Researcher: The target is the type II toxin-antitoxin system HicB family antitoxin from Aerococcus sanguinicola.

Target sequence: MKKLIYPCLIREEDNVYYAEFPDFESCFTDGETFDEAVANAKDLLEGILVVYAKQGKDFPVASRVHGSEEARMVLLEGNLD

Starting minibinder: MKFKIFVLYKGKVEVYDDLTIDEVLETIKEKLKEYNLTLDNVYLRSSEKGRIIAGANWEKIYEFLKNSPKGDPIIIILSKRGNIPFLKI

Predicted complex (target, then binder):
Amino acid sequence: MKKLIYPCLIREEDNVYYAEFPDFESCFTDGETFDEAVANAKDLLEGILVVYAKQGKDFPVASRVHGSEEARMVLLEGNLD
Amino acid sequence: MKFKIFVLYKGKVEVYDDLTIDEVLETIKEKLKEYNLTLDNVYLRSSEKGRIIAGANWEKIYEFLKNSPKGDPIIIILSKRGNIPFLKI
Repeated sequence: MKKLIYPCLIREEDNVYYAEFPDFESCFTDGETFDEAVANAKDLLEGILVVYAKQGKDFPVASRVHGSEEARMVLLEGNLD
Repeated sequence: MKFKIFVLYKGKVEVYDDLTIDEVLETIKEKLKEYNLTLDNVYLRSSEKGRIIAGANWEKIYEFLKNSPKGDPIIIILSKRGNIPFLKI
């Protein structure tokens, strides 16, 4: 079984947490808290992976991305249903 | 013009094919009711071109769909977030 783990960069701006996946084009979401943004990002990742699978597209290779003080990095695992 | 759409909610994906623009709007309305969401909880994006709209009203959603490239699936992301940001790309 392939592990589908991708870095997610989370930054806070004006009391909103933005979550972005650098390996997927225009693939981002947000939350009112850090934990909400992470949960929404996990939901998004799993959904977008299903979309890739249904389109017959290859999954991107995960980037090596480091967090910073302004953008925290979280590794998120998505599972195909 | 006909649309293929992917409706994403809590990691689940539903696929609808051969929808007219009116059928897309009705599907969104039905899903908002089903999941107890409002238009503030909707992102629409093109599958391949990076076009996205958030925090829209029904007129803006219609224009987004009307101006979509032919054959480009639309991804509809439903979330319970109460604040939809304007995107900086």

Modeller: All structures and binding changes here are computed predictions, not laboratory measurements.

Researcher: What do the binder swaps F6L and R81W do?

Modeller: Predicted binding is greatly reduced. In the starting design, Phe6 rests against the target's Val51, Lys54 and Gln55, and Arg81 forms a salt bridge with target Asp30. The variant has no reliable placement, but a smaller leucine and the lost charge could both matter.

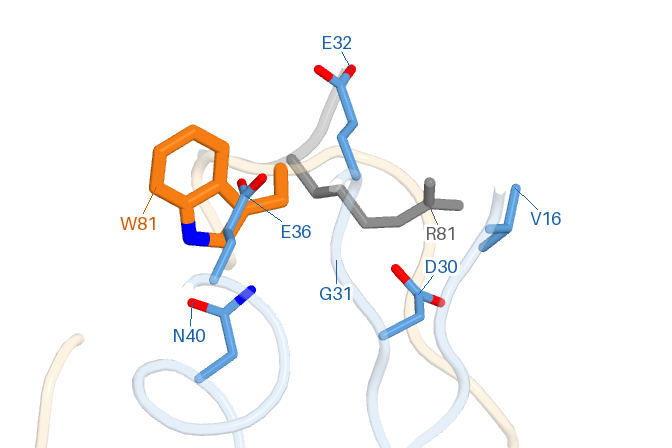
R81W on the earlier pose near target Asp30, Gly31 and Glu32, with the old side chain gray, the new one orange and target residues blue. Dashes in these pictures mark polar contacts in a single prediction; a bond that most other predictions lack is treated as absent in the text.

Researcher: And V13F with I77V?

Modeller: That variant is predicted to bind more weakly. Val13 lies against target Gly47 and Val50, and Ile77 against target Leu44. The new pose is uncertain; phenylalanine may crowd the target's helix, or valine may fall short of it.

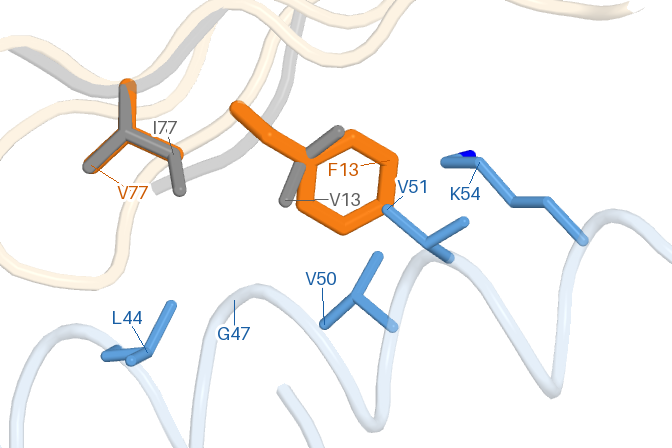
V13F and I77V on the earlier pose, near target Leu44, Gly47 and Val50.

Researcher: What about Y43M, G82H and P85K?

Modeller: The calculation favors them, and they enter the working design. Met43 trades tyrosine's hydrogen bond to target Asp30 for nonpolar contact with target Phe28. His82 reaches target Glu32, where glycine had no steady partner, while Lys85 loses proline's contact with target Tyr18. No swap can be credited alone.

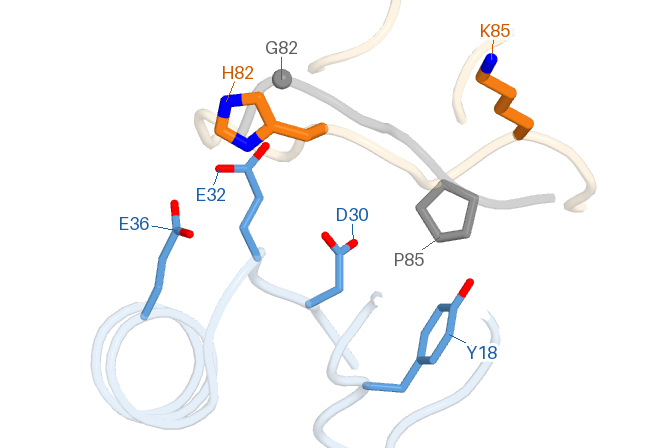
G82H and P85K, with target Tyr18, Asp30 and Glu32.

Researcher: How do K10Y and K49R fare?

Modeller: They are predicted to diminish binding sharply. Loop residue Lys10 only brushes target Asp43, and tyrosine brushes that and Asn40. Arg49 loses lysine's faint contact with target Glu25. Such small changes don't explain the drop.

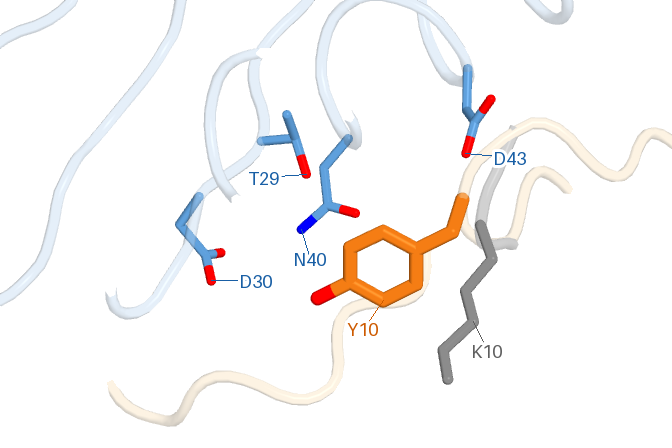
K10Y near target Asn40 and Asp43, with the old binder laid onto the new pose.

Researcher: Suppose the swaps are R45F and K49S.

Modeller: The calculation strongly disfavors them and finds no dependable pose. Arg45 donates a hydrogen bond to the backbone of target Glu25, which phenylalanine's side chain cannot do. Both swaps also remove positive charge near that acidic residue.

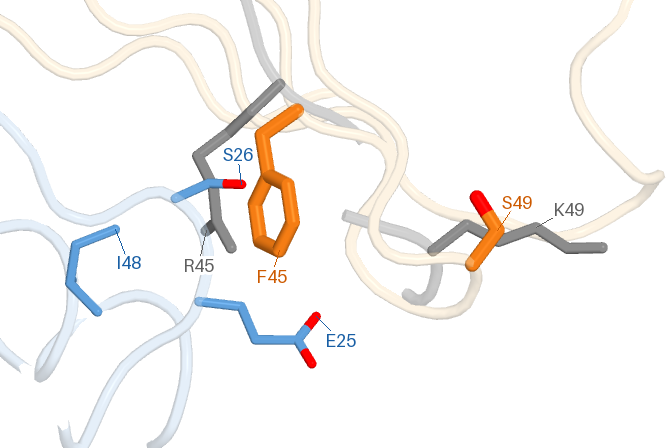
R45F and K49S, with target Glu25 and Ser26.

Researcher: What happens with K10V and R81P?

Modeller: Predicted binding falls steeply. Val10 grazes target Asp43 much as lysine does, but Pro81 loses arginine's contact with target Asp30. That loss, or proline's constraint on the loop, may be responsible.

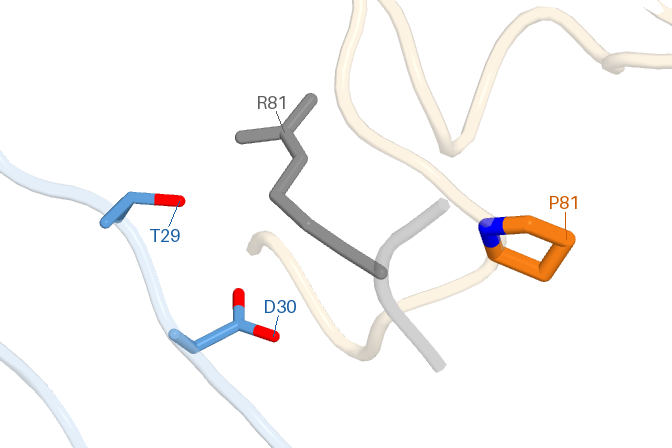
R81P, with target Thr29 and Asp30.

Researcher: And I75R, I77F and N83S together?

Modeller: This variant is predicted to bind far more weakly, and its position is unresolved. Ile75 and Ile77 cover the target's Ile48, Val51 and Leu44, a greasy patch that probably suits neither a charge nor a bulky ring. Asn83 only skims target Asp30 and Glu32.

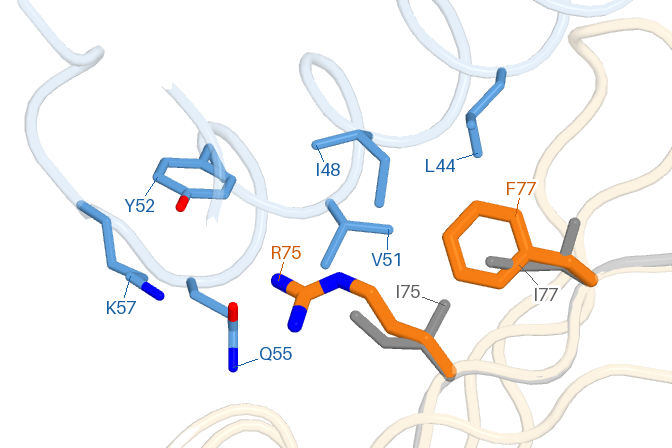
I75R and I77F on the earlier pose, near target Leu44, Ile48 and Val51.

Researcher: What comes of K10E with G11Y?

Modeller: Predicted binding is much reduced, with no trustworthy pose. Lys10 and Gly11 lightly touch target Asp43, and Gly11 also Glu46 and Gly47. Glutamate might be repelled there, and tyrosine may not fit a turn built on glycine.

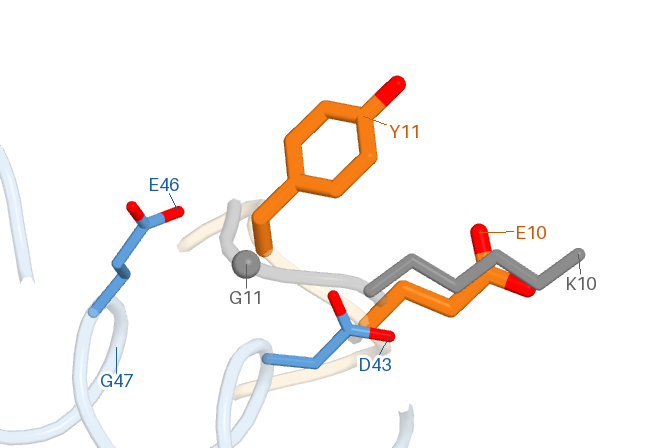
K10E and G11Y, with target Asp43, Glu46 and Gly47.

Researcher: How about L44I, R45S and H82G?

Modeller: They are disfavored by the calculation. Binder position 44 has no steady contact either way. Ser45 loses the hydrogen bond to target Glu25 and just grazes Ser26, while Gly82 gives up target Glu32 and skims Asp30. These losses seem to outweigh a new contact between binder Leu8 and target Val51.

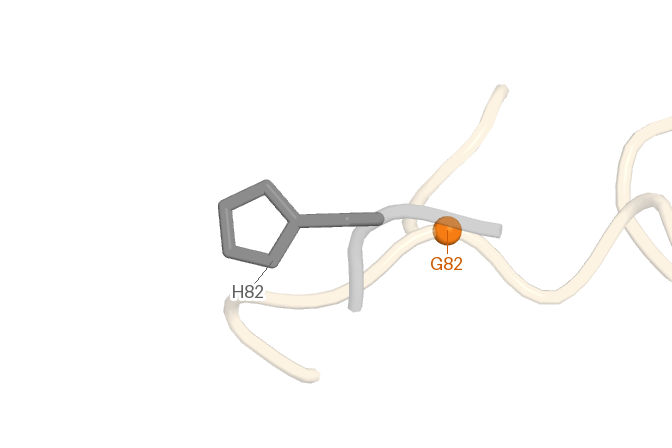
H82G, with the old binder laid onto the new pose and no target residue close enough to draw.

Researcher: What do K49L, I77K and R81H give?

Modeller: They are predicted to diminish binding greatly, leaving the pose in doubt. Lys77 would put a charge against target Leu44, while Leu49 and His81 would withdraw positive charge from near target Glu25 and Asp30.

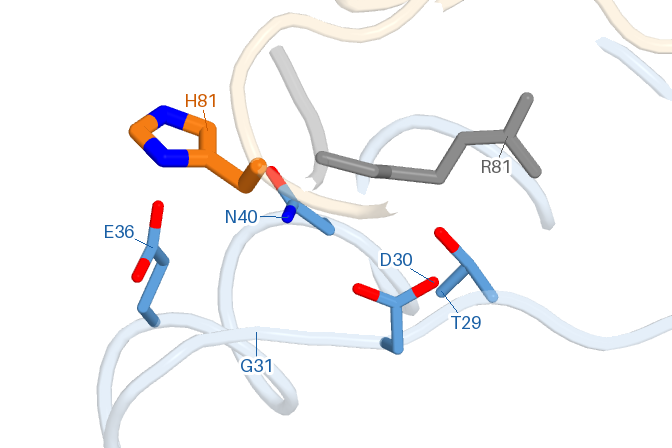
R81H on the earlier pose, near target Thr29, Asp30 and Gly31.

Researcher: And K10H with G50S?

Modeller: Predicted binding is reduced. His10 gains a hydrogen bond to target Asp43, but Ser50 loses the one that glycine's backbone makes to target Ser26. Glycine may permit a loop shape that serine resists.

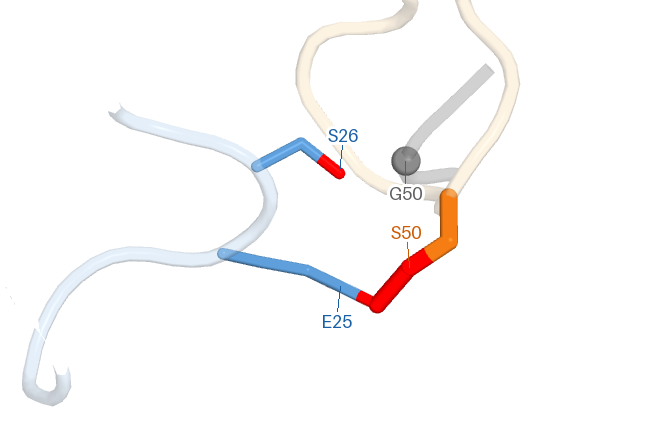
G50S, with target Glu25 and Ser26.

Researcher: What about L8M, K10R and R81L?

Modeller: The calculation heavily disfavors them. The binder shifts: Arg10 forms salt bridges with target Asp30 and Glu36, Leu81 leaves target Asp30 for Tyr18, and Met8 keeps target Ile48 but loses Gly47. Binder Phe6, Val13 and Ile52 also lose contacts, so the new pairings apparently don't compensate for the disturbed fit.

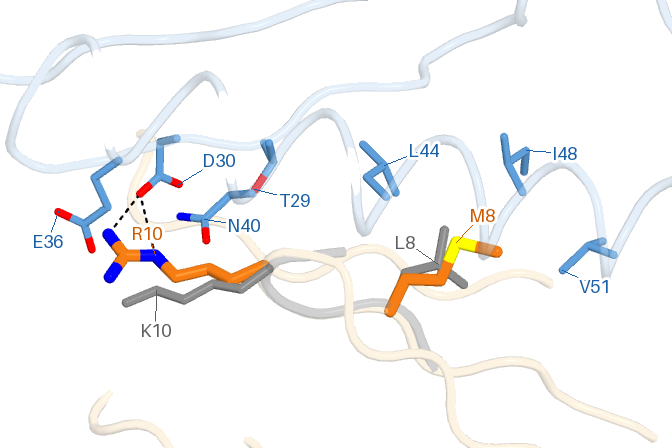
L8M and K10R near target Asp30, Glu36 and Ile48, with the old binder laid onto the new pose.

Researcher: How do R45K and S79Q turn out?

Modeller: Predicted binding is improved, and both join the working design. Lys45 preserves the hydrogen bond to target Glu25's backbone and adds contact with Ser26. Ser79 had no steady partner, whereas the longer Gln79 hydrogen-bonds to target Thr29 and the backbone of Asn40. Binder Leu8 also gains target Val51.

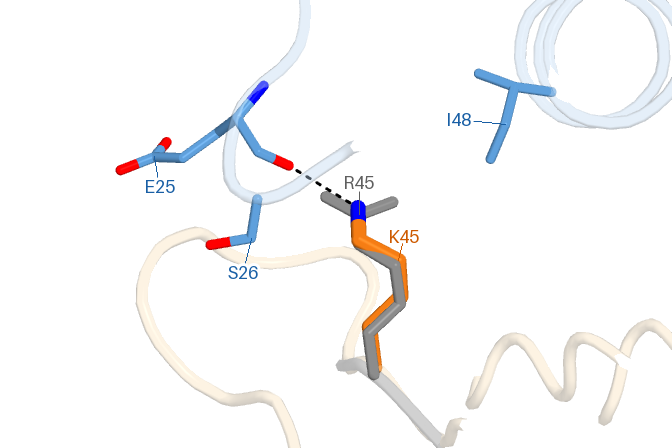
R45K, with target Glu25 and Ser26.

Researcher: What about L8I and N83G?

Modeller: They are predicted to boost binding and are carried forward. Ile8 meets the same target residues as leucine: Gly47, Ile48 and Val51. Gly83, unlike asparagine, makes a backbone hydrogen bond to target Asp30. Binder His82 now bonds to Asp30 too, and Arg81 reaches target Phe28. Glycine may let the loop settle closer, though its effect isn't isolated.

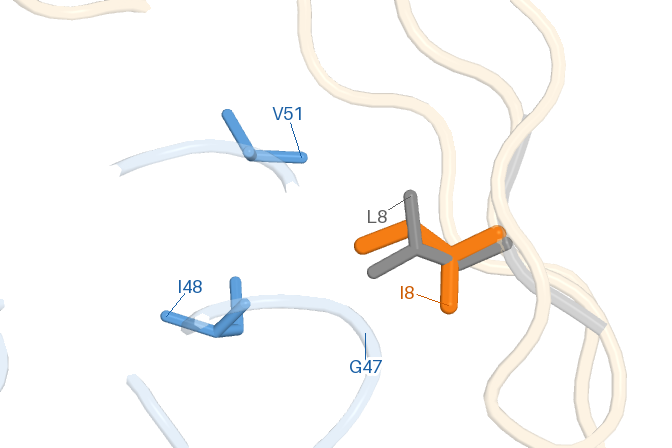
L8I, with target Gly47, Ile48 and Val51.

Researcher: And A54T with P73S?

Modeller: Predicted binding is essentially unchanged, so neither is kept. Binder position 54 stays off the interface, and Ser73 grazes target Gln55 as proline does. Elsewhere, binder Ile75 gains target Ile48, and Arg81 exchanges its Asp30 salt bridge for a hydrogen bond to target Phe28's backbone.

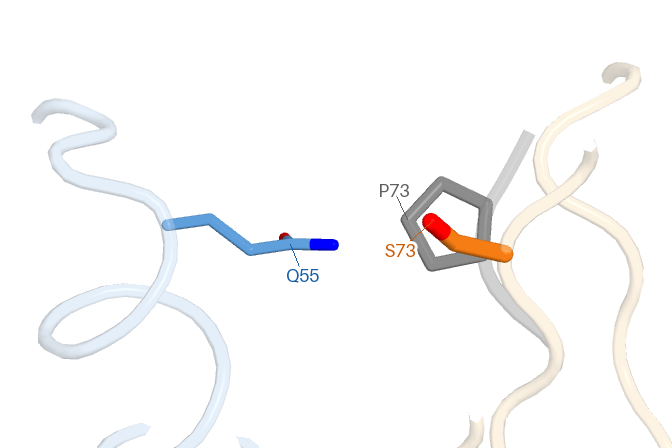
P73S, with target Gln55.

Researcher: What happens with V13M, K45Q and L87T?

Modeller: The variant is predicted to bind much more weakly. Met13 keeps target Val50 and Lys54 but loses Gly47 and Val51. Gln45 bonds to target Ser26's backbone but no longer to Glu25's, which binder Gly50 also releases. Binder position 87 has no steady contact either way. Both the helix and loop contacts appear to loosen.

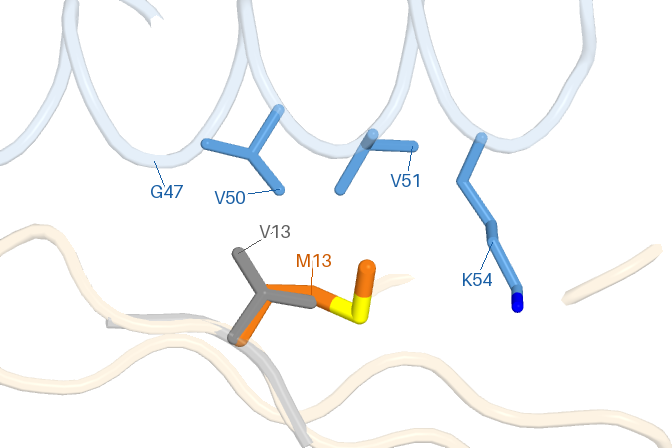
V13M, with target Gly47, Val50, Val51 and Lys54.

Researcher: And K10Y with G50N?

Modeller: Predicted binding is reduced. Tyr10 only brushes target Asn40 and Asp43, and Asn50 loses glycine's backbone hydrogen bond to target Glu25, echoing the serine swap. Binder Arg81 also loses target Phe28 and Asp30, although binder Ser47 gains a bond to target Gln55.

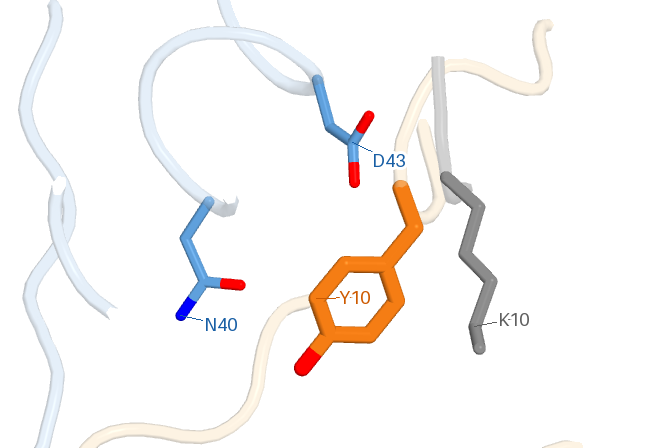
K10Y, with target Asn40 and Asp43.

Researcher: Which design is best overall?

Modeller: The working design, carrying L8I, Y43M, R45K, S79Q, G82H, N83G and P85K. It is predicted to bind far more tightly than the start, with a confidently modelled interface.

Final sequence: MKFKIFVIYKGKVEVYDDLTIDEVLETIKEKLKEYNLTLDNVMLKSSEKGRIIAGANWEKIYEFLKNSPKGDPIIIILQKRHGIKFLKI

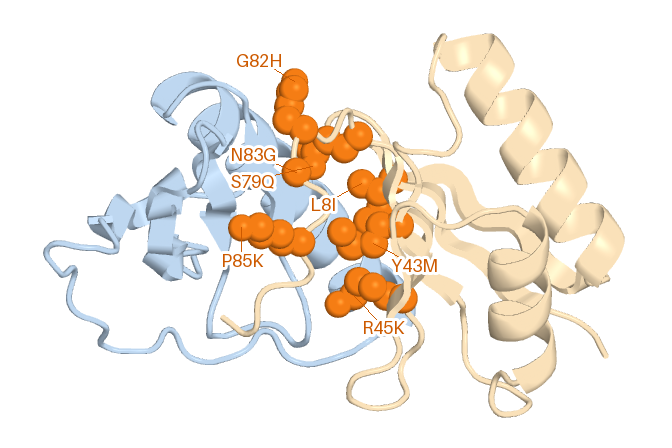
The final complex, with the target pale blue, the binder pale orange and side chains that differ from the start as orange spheres.

Researcher: What does this target want from a binder?

Modeller: The predictions favor nonpolar side chains over the target's helix from Leu44 to Gln55, supplied by binder Phe6, Ile8, Val13, Val15, Ile75 and Ile77. Target Phe28 draws further nonpolar contact from binder Met43, Ile52, Phe86 and Ile89.

Around these patches, they favor hydrogen bond donors and positive charge. Binder Lys45 and Gly50 bond to the target backbone at Glu25, and Gln79 to target Thr29. Binder Arg81, His82 and Gly83 gather around target Asp30, and Lys85 forms a salt bridge with target Glu13.

They disfavor variants with charge or extra bulk at binder positions 13, 75 and 77, or with Lys10, Gly50 or Arg81 replaced. Since swaps always come in groups, these preferences for individual positions remain inferences.